# Editing a minibinder against a YjbQ family protein

A histidine on a strand near the target's C-terminus, with arginines close by on either side, was the landmark of this site. The target was a YjbQ family protein, and the binder was a 66-residue minibinder.

Target sequence: MKVFTRELRFSTEGEIDLVDITHEVERIVEESGVQNGQVLVFVPGATGAIITIEHESGLLEDFKRALKELIPKGAGYLHDRIDDNAHSHLRASLLGASECFPVVDGRLVRGTWQQIFFVELDVRPRHRRVVVQVIGE

Starting binder sequence: GVIFLNPEDGLKPYDLDDLEAAVEAFSEYLGDDPDAVREYLRLVAEGDDEAANAAWEELIRRKRQQ

All structures and outcomes here were model predictions, and none was tested by experiment.

That histidine, H127, and the target's R124 to R129 stretch faced the binder's second and third helices. The binder's first strand paired with the target's strand at R9. Each candidate was made from the best design so far, called the reference, and compared with it. Edited positions always belong to the binder.

## I to D at position 3, F to N at position 4, E to L at position 57

With these edits, predicted recognition of the target deteriorated sharply, and no reliable complex emerged. On the binder's first strand, I3 had only grazed the target, while F4 had rested against the target's L8 and E24. The binder's helical E57 had touched the target's R124. Two polar side chains may have weakened the pairing strand, but no edit could be blamed alone.

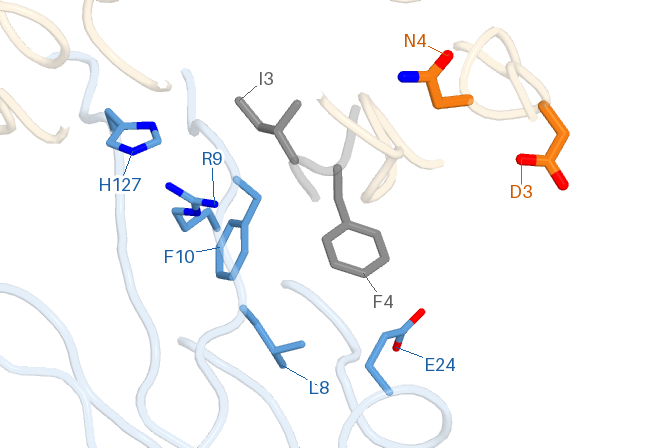
F to N at position 4 and I to D at position 3, overlaid on the earlier pose near the target's L8, R9 and E24, with old side chains gray, new ones orange and target residues blue. These views use one predicted model apiece and draw its polar contacts as dashes; only those that persist from model to model count as bonds in the text.

## I to V at position 3, N to S at position 53

This candidate's predicted affinity came out ahead of the reference's. V3, a good strand former, settled against the target's R9, which I3 had hardly reached. On the third helix, S53 kept the hydrogen bond to the target's H127 backbone, but gave up asparagine's packing there and its bond to R126. Either edit could have supplied the gain, and both entered the reference.

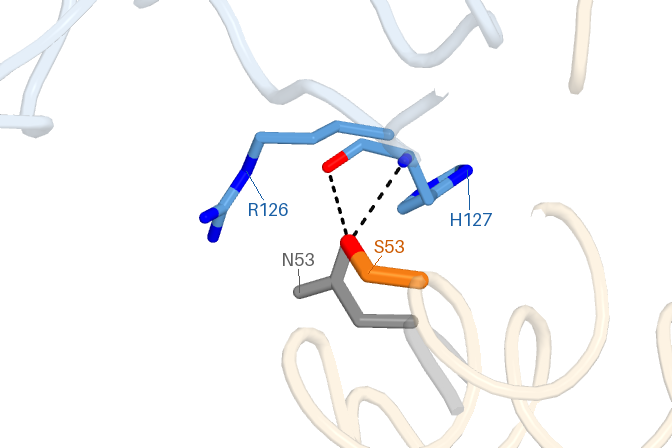
N to S at position 53, beside the target's R126 and H127.

## E to D at position 57

Introduced into the reference, this edit produced a large loss in predicted binding. E57 had lain against the target's R124, and with D57 the complex could not be modelled reliably. Aspartate keeps the charge but is shorter and less comfortable in a helix, and either difference may have mattered.

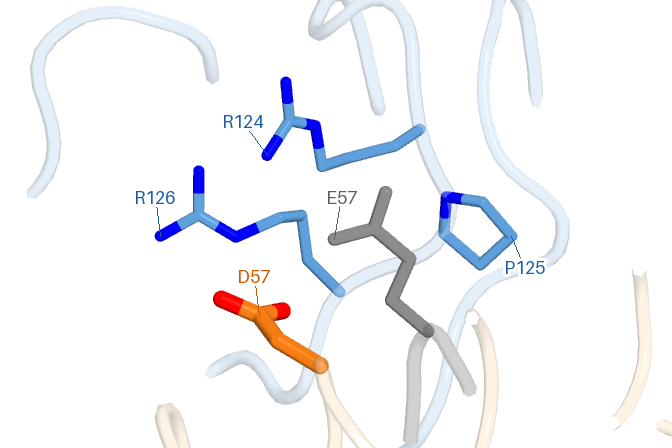
E to D at position 57, near the target's R124, P125 and R126.

## L to K at position 11

The short version for this edit: likely worse binding. L11, on the binder's second strand, had nestled against the target's F10, V19 and E24. Lysine touched V19 and D20 instead, and the binder's V2 lost a backbone bond to the target's R9. This partly hydrophobic patch probably suited leucine better than a charged chain.

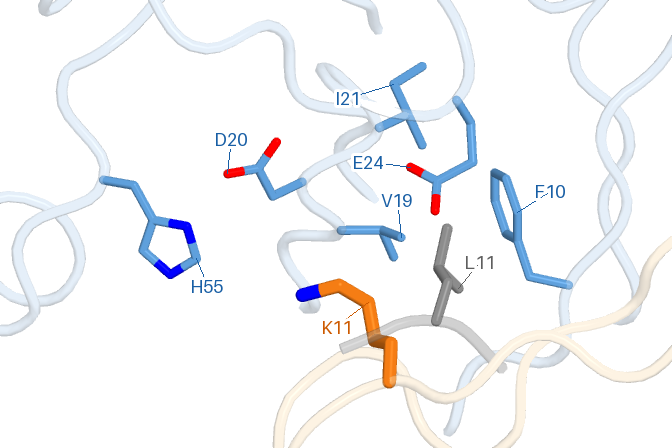
L to K at position 11, near the target's F10, V19, D20 and E24.

## Y to H at position 29

Carrying this edit, the binder was predicted to bind like the reference, which was kept. Y29, on the first helix, had hydrogen-bonded to the target's E13, whereas the shorter histidine made no lasting contact. The binder's R64 gained a salt bridge to E13, perhaps compensating.

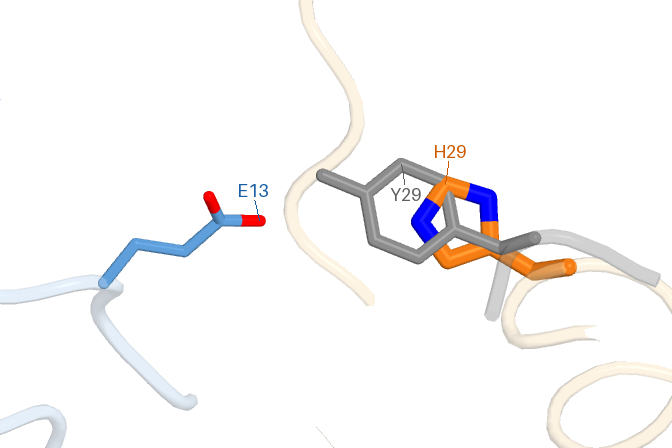
Y to H at position 29, near the target's E13.

## N to K at position 6, S to Q at position 53

For this candidate, predicted association was disfavored relative to the reference. On the first strand, K6 replaced asparagine's glancing contacts with a salt bridge to the target's D17 and packing against V19. Q53 kept serine's bond to the target's H127 backbone and also reached P125 and R126. These additions did not explain the decline, though the binder's V2 again lost its backbone bond to the target's R9.

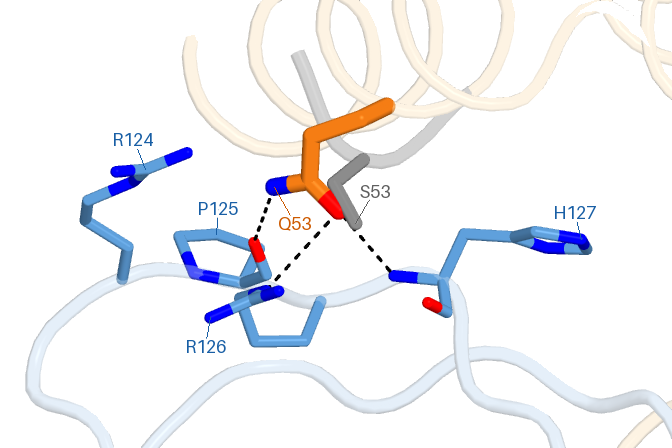
S to Q at position 53, along the target's R124 to H127.

## F to I at position 4, S to E at position 53

Once these edits were made, predicted recognition deteriorated greatly. I4 kept the backbone pairing with the target's R9 but lost the ring's contacts with L8 and E24. E53 added salt bridges to the target's R124 and R126. The binder shifted, however, and its L11 left the target's V19 and E24. The new charge pairs apparently could not offset the lost packing.

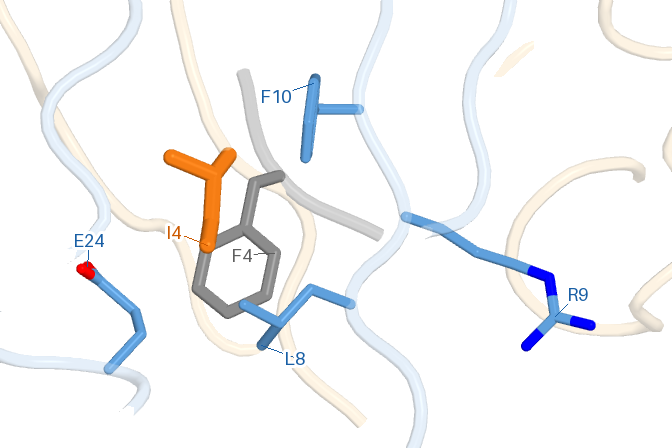
F to I at position 4, near the target's L8, R9 and E24.

## G to Q at position 1, S to W at position 53, W to H at position 56

The modelled affinity of this candidate came out far behind, with no dependable binding mode. The binder's terminal G1 had only brushed the target's R9, but its W56 had spanned the target's S11, P125 and R126 and bonded to the T12 backbone. Shrinking that ring while replacing the small S53 with a bulky one plausibly spoiled the third helix's fit.

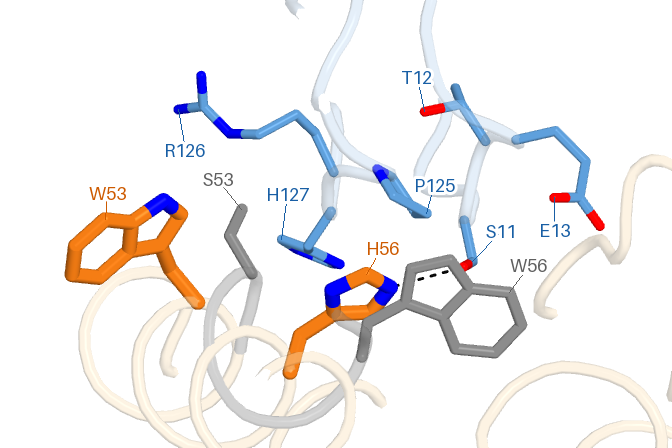
W to H at position 56 and S to W at position 53, near the target's S11, P125, R126 and H127.

## L to Y at position 11, E to Q at position 50, A to Y at position 52

Together, these edits produced a large loss in predicted binding and left the binder's placement uncertain. On the third helix, E50 had made no lasting contact, while A52 had sat against the target's H127. Tyrosine may have been too large there, or in L11's place beside the target's F10 and V19.

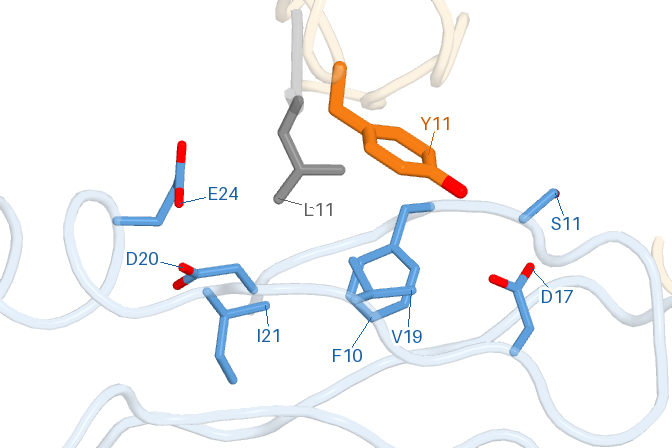
L to Y at position 11, overlaid on the earlier pose near the target's F10, V19 and E24.

## F to P at position 4, E to L at position 50, E to R at position 57

The short version for this trio: likely much worse binding. No convincing complex formed in the model. Proline lacks both F4's ring and the backbone NH used in strand pairing, and R57 would have put a positive charge beside the target's R124. Both were plausible causes, while position 50 had lain outside the contacts.

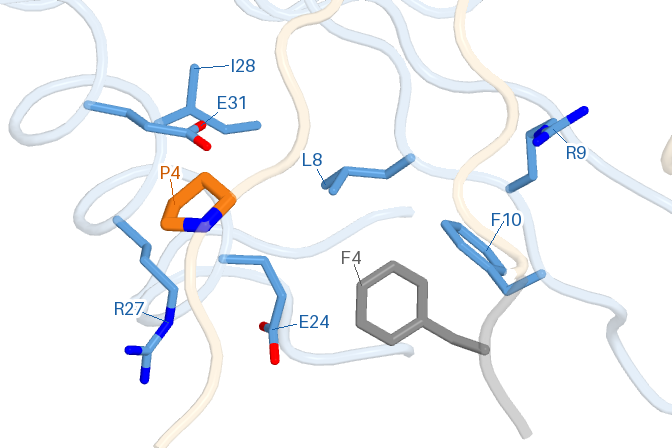
F to P at position 4, overlaid on the earlier pose near the target's L8, R9 and E24.

## F to Y at position 4, V to A at position 23, D to S at position 32

Carrying these edits, the binder was predicted to bind better than the reference. Y4 kept phenylalanine's contacts, also touched the target's F10, and hydrogen-bonded to R27, as its added hydroxyl would allow. The binder's N6 gained a bond to the target's S11 backbone, while its Y40 and V44 lost hydrogen bonds. Positions 23 (first helix) and 32 (a loop) stayed off the interface, so tyrosine was the likeliest contributor, though never tested alone. All three edits were carried forward.

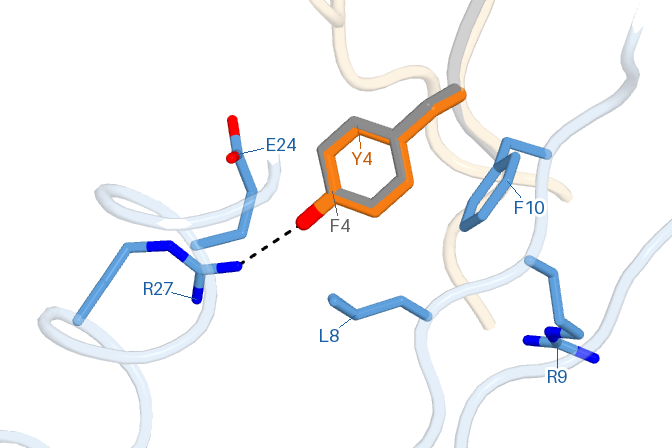
F to Y at position 4, near the target's L8, F10, E24 and R27.

## D to P at position 33

With this edit, predicted association was disfavored relative to the reference. Neither residue at this loop position held a target contact. A hydrogen bond from the binder's Y40 to the target's S11 returned, while the one from its N6 disappeared. Proline may have altered the loop, but the contacts gave no clear explanation.

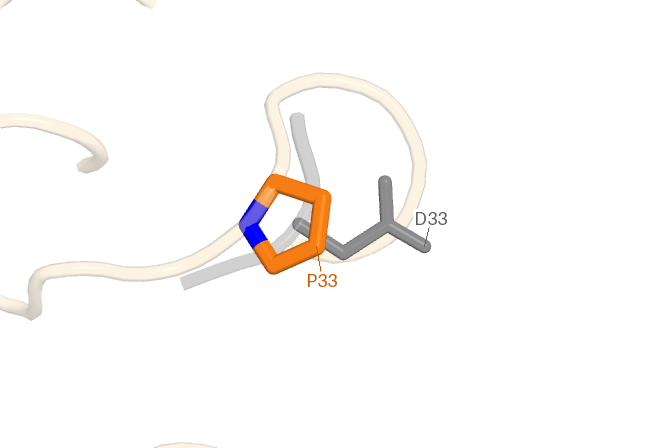
D to P at position 33, with no target residue close enough to draw.

## V to I at position 2, E to D at position 50

After these edits, predicted recognition continued essentially unaltered, and the reference stayed. On the first strand, I2 kept valine's backbone bond to the target's R9. Neither acid at position 50 engaged the target.

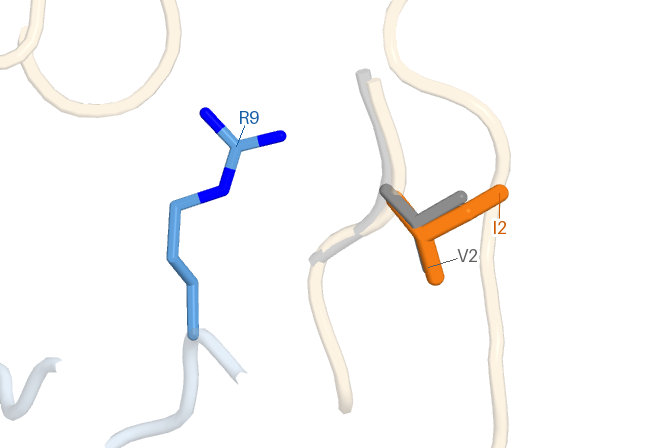
V to I at position 2, beside the target's R9.

## V to D at position 2, Y to W at position 4, S to L at position 53

This candidate's predicted affinity came out far behind, and no trustworthy complex was obtained. Aspartate is a poorer strand former than valine. Tryptophan lacks the hydroxyl available for bonding to the target's R27, and leucine's side chain could not replace serine's in bonding to the target's H127 backbone. Any of these might have contributed.

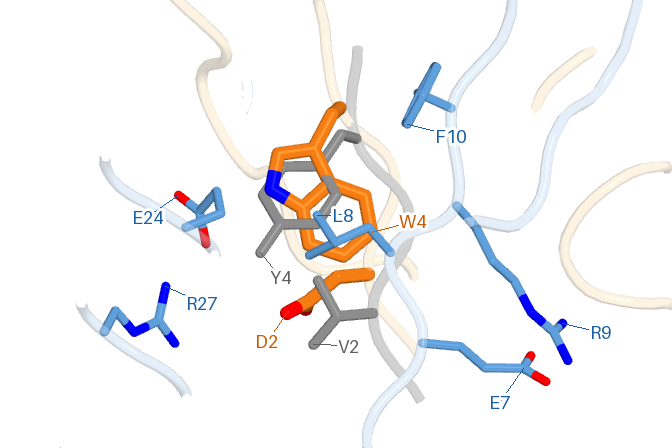
Y to W at position 4 and V to D at position 2, near the target's L8, R9, E24 and R27.

## P to I at position 7, L to A at position 43

Introduced into the reference, these edits produced a gain in predicted binding, and both were retained. Neither the loop position 7 nor position 43 on the second helix held a target contact, before or after. Elsewhere, the binder's Y40 regained its bond to the target's S11, and its D49 and E57 pressed against the target's R129 and P125, respectively. The binder's Y4 left the target's F10. The benefit was presumably indirect, through how the binder's own parts settled.

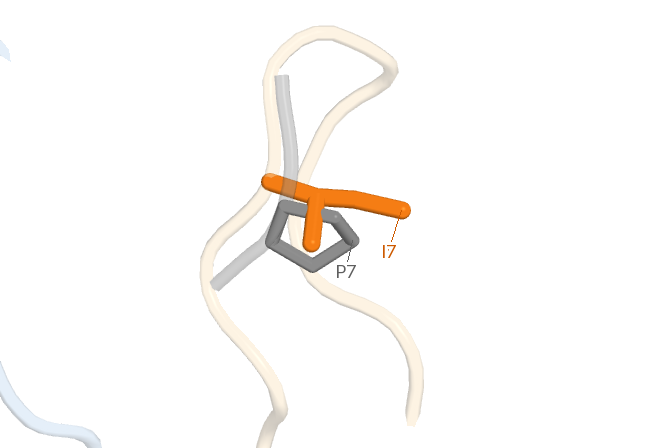
P to I at position 7, with no target residue close enough to draw.

## V to I at position 2

The short version for this edit: likely better binding. It was carried forward, although I2 only skimmed the target's R9, where valine had made a backbone bond, so the contacts did not explain the gain. The same edit had been neutral in an earlier reference alongside E to D at position 50, suggesting that context mattered.

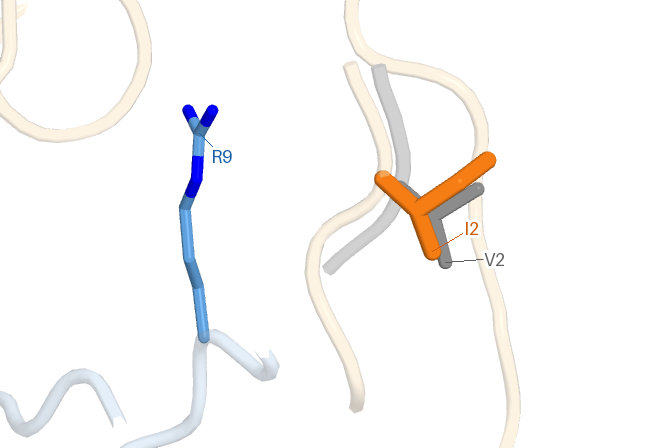
V to I at position 2, next to the target's R9.

## V to A at position 3, S to N at position 53, E to Y at position 57

Carrying these edits, the binder was predicted to bind far worse than the reference. A3 lost most of valine's contact with the target's R9. N53 kept serine's hydrogen bonds and added packing against the target's R126 and H127. Y57 still touched the target's R124 and P125, but without a complementary charge. The binder's Y29 and Y40 also lost bonds to the target's E13 and S11, so the damage appeared widely spread.

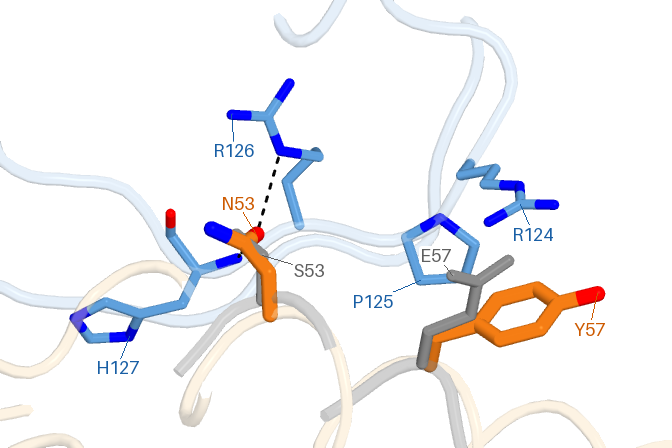
S to N at position 53 and E to Y at position 57, along the target's R124 to H127.

## D to P at position 49, R to K at position 64

For this candidate, predicted association was strongly disfavored relative to the reference. Both edits lay on the third helix. P49 gave up aspartate's salt bridge to the target's R129, and K64 lost arginine's hydrogen bond to the target's E13 backbone. The binder's Y29 also released E13, and its first strand's contacts rearranged. Losing polar anchors at both ends of the helix probably drove the decline.

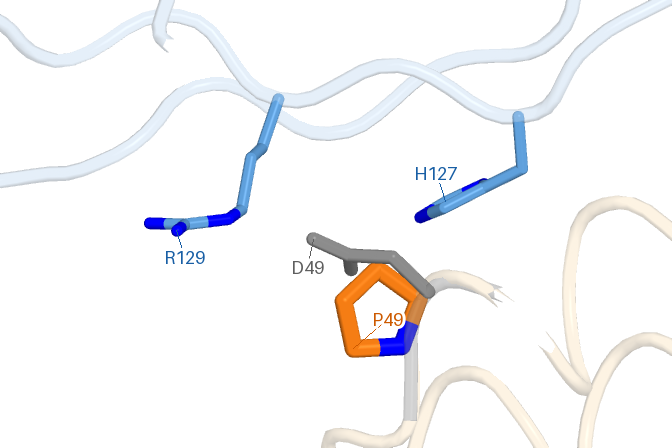
D to P at position 49, near the target's H127 and R129.

## The final design

The best design came from V to I at position 2 on its own, and also carried the earlier edits at positions 3, 4, 7, 23, 32, 43 and 53. It was predicted to bind far better than the start, with a confidently modelled interface.

Final binder sequence: GIVYLNIEDGLKPYDLDDLEAAAEAFSEYLGSDPDAVREYLRAVAEGDDEAASAAWEELIRRKRQQ

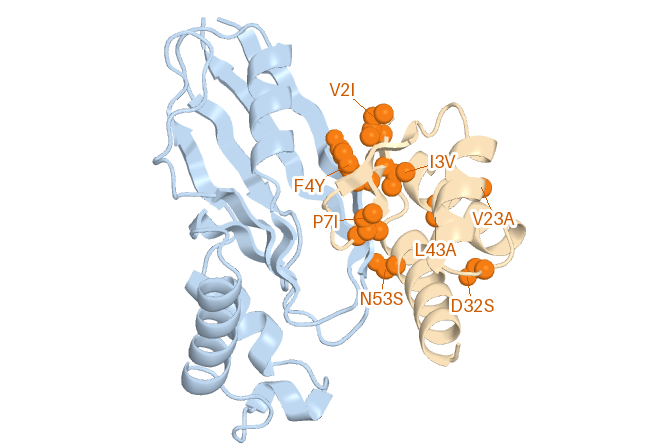
The final complex, with the target pale blue, the binder pale orange and side chains that differ from the start as orange spheres.

## What this target wanted from a binder

Along the target's R9 strand, the predictions favored β-branched residues at binder positions 2 and 3, and a tyrosine at 4 that paired with R9 and covered L8 and E24. They preferred leucine at 11 against the target's F10 and V19.

Around the target's H127, the favored binder had Y40 for hydrogen bonding, V44 for packing, a small A52 and a small, polar S53. Its W56 and I60 covered the target's P125, its acidic D49 and E57 faced the target's R129 and R124, and its R64 held the target's E13 backbone. Many of these preferences rested on combined edits or on residues never varied.

The clearest things to avoid, each tested alone, were aspartate at 57, lysine at 11 and proline at 33. Combinations that disturbed the pairing strand, enlarged position 52 or 53, or removed the third helix's anchors were also disfavored, sometimes despite new salt bridges.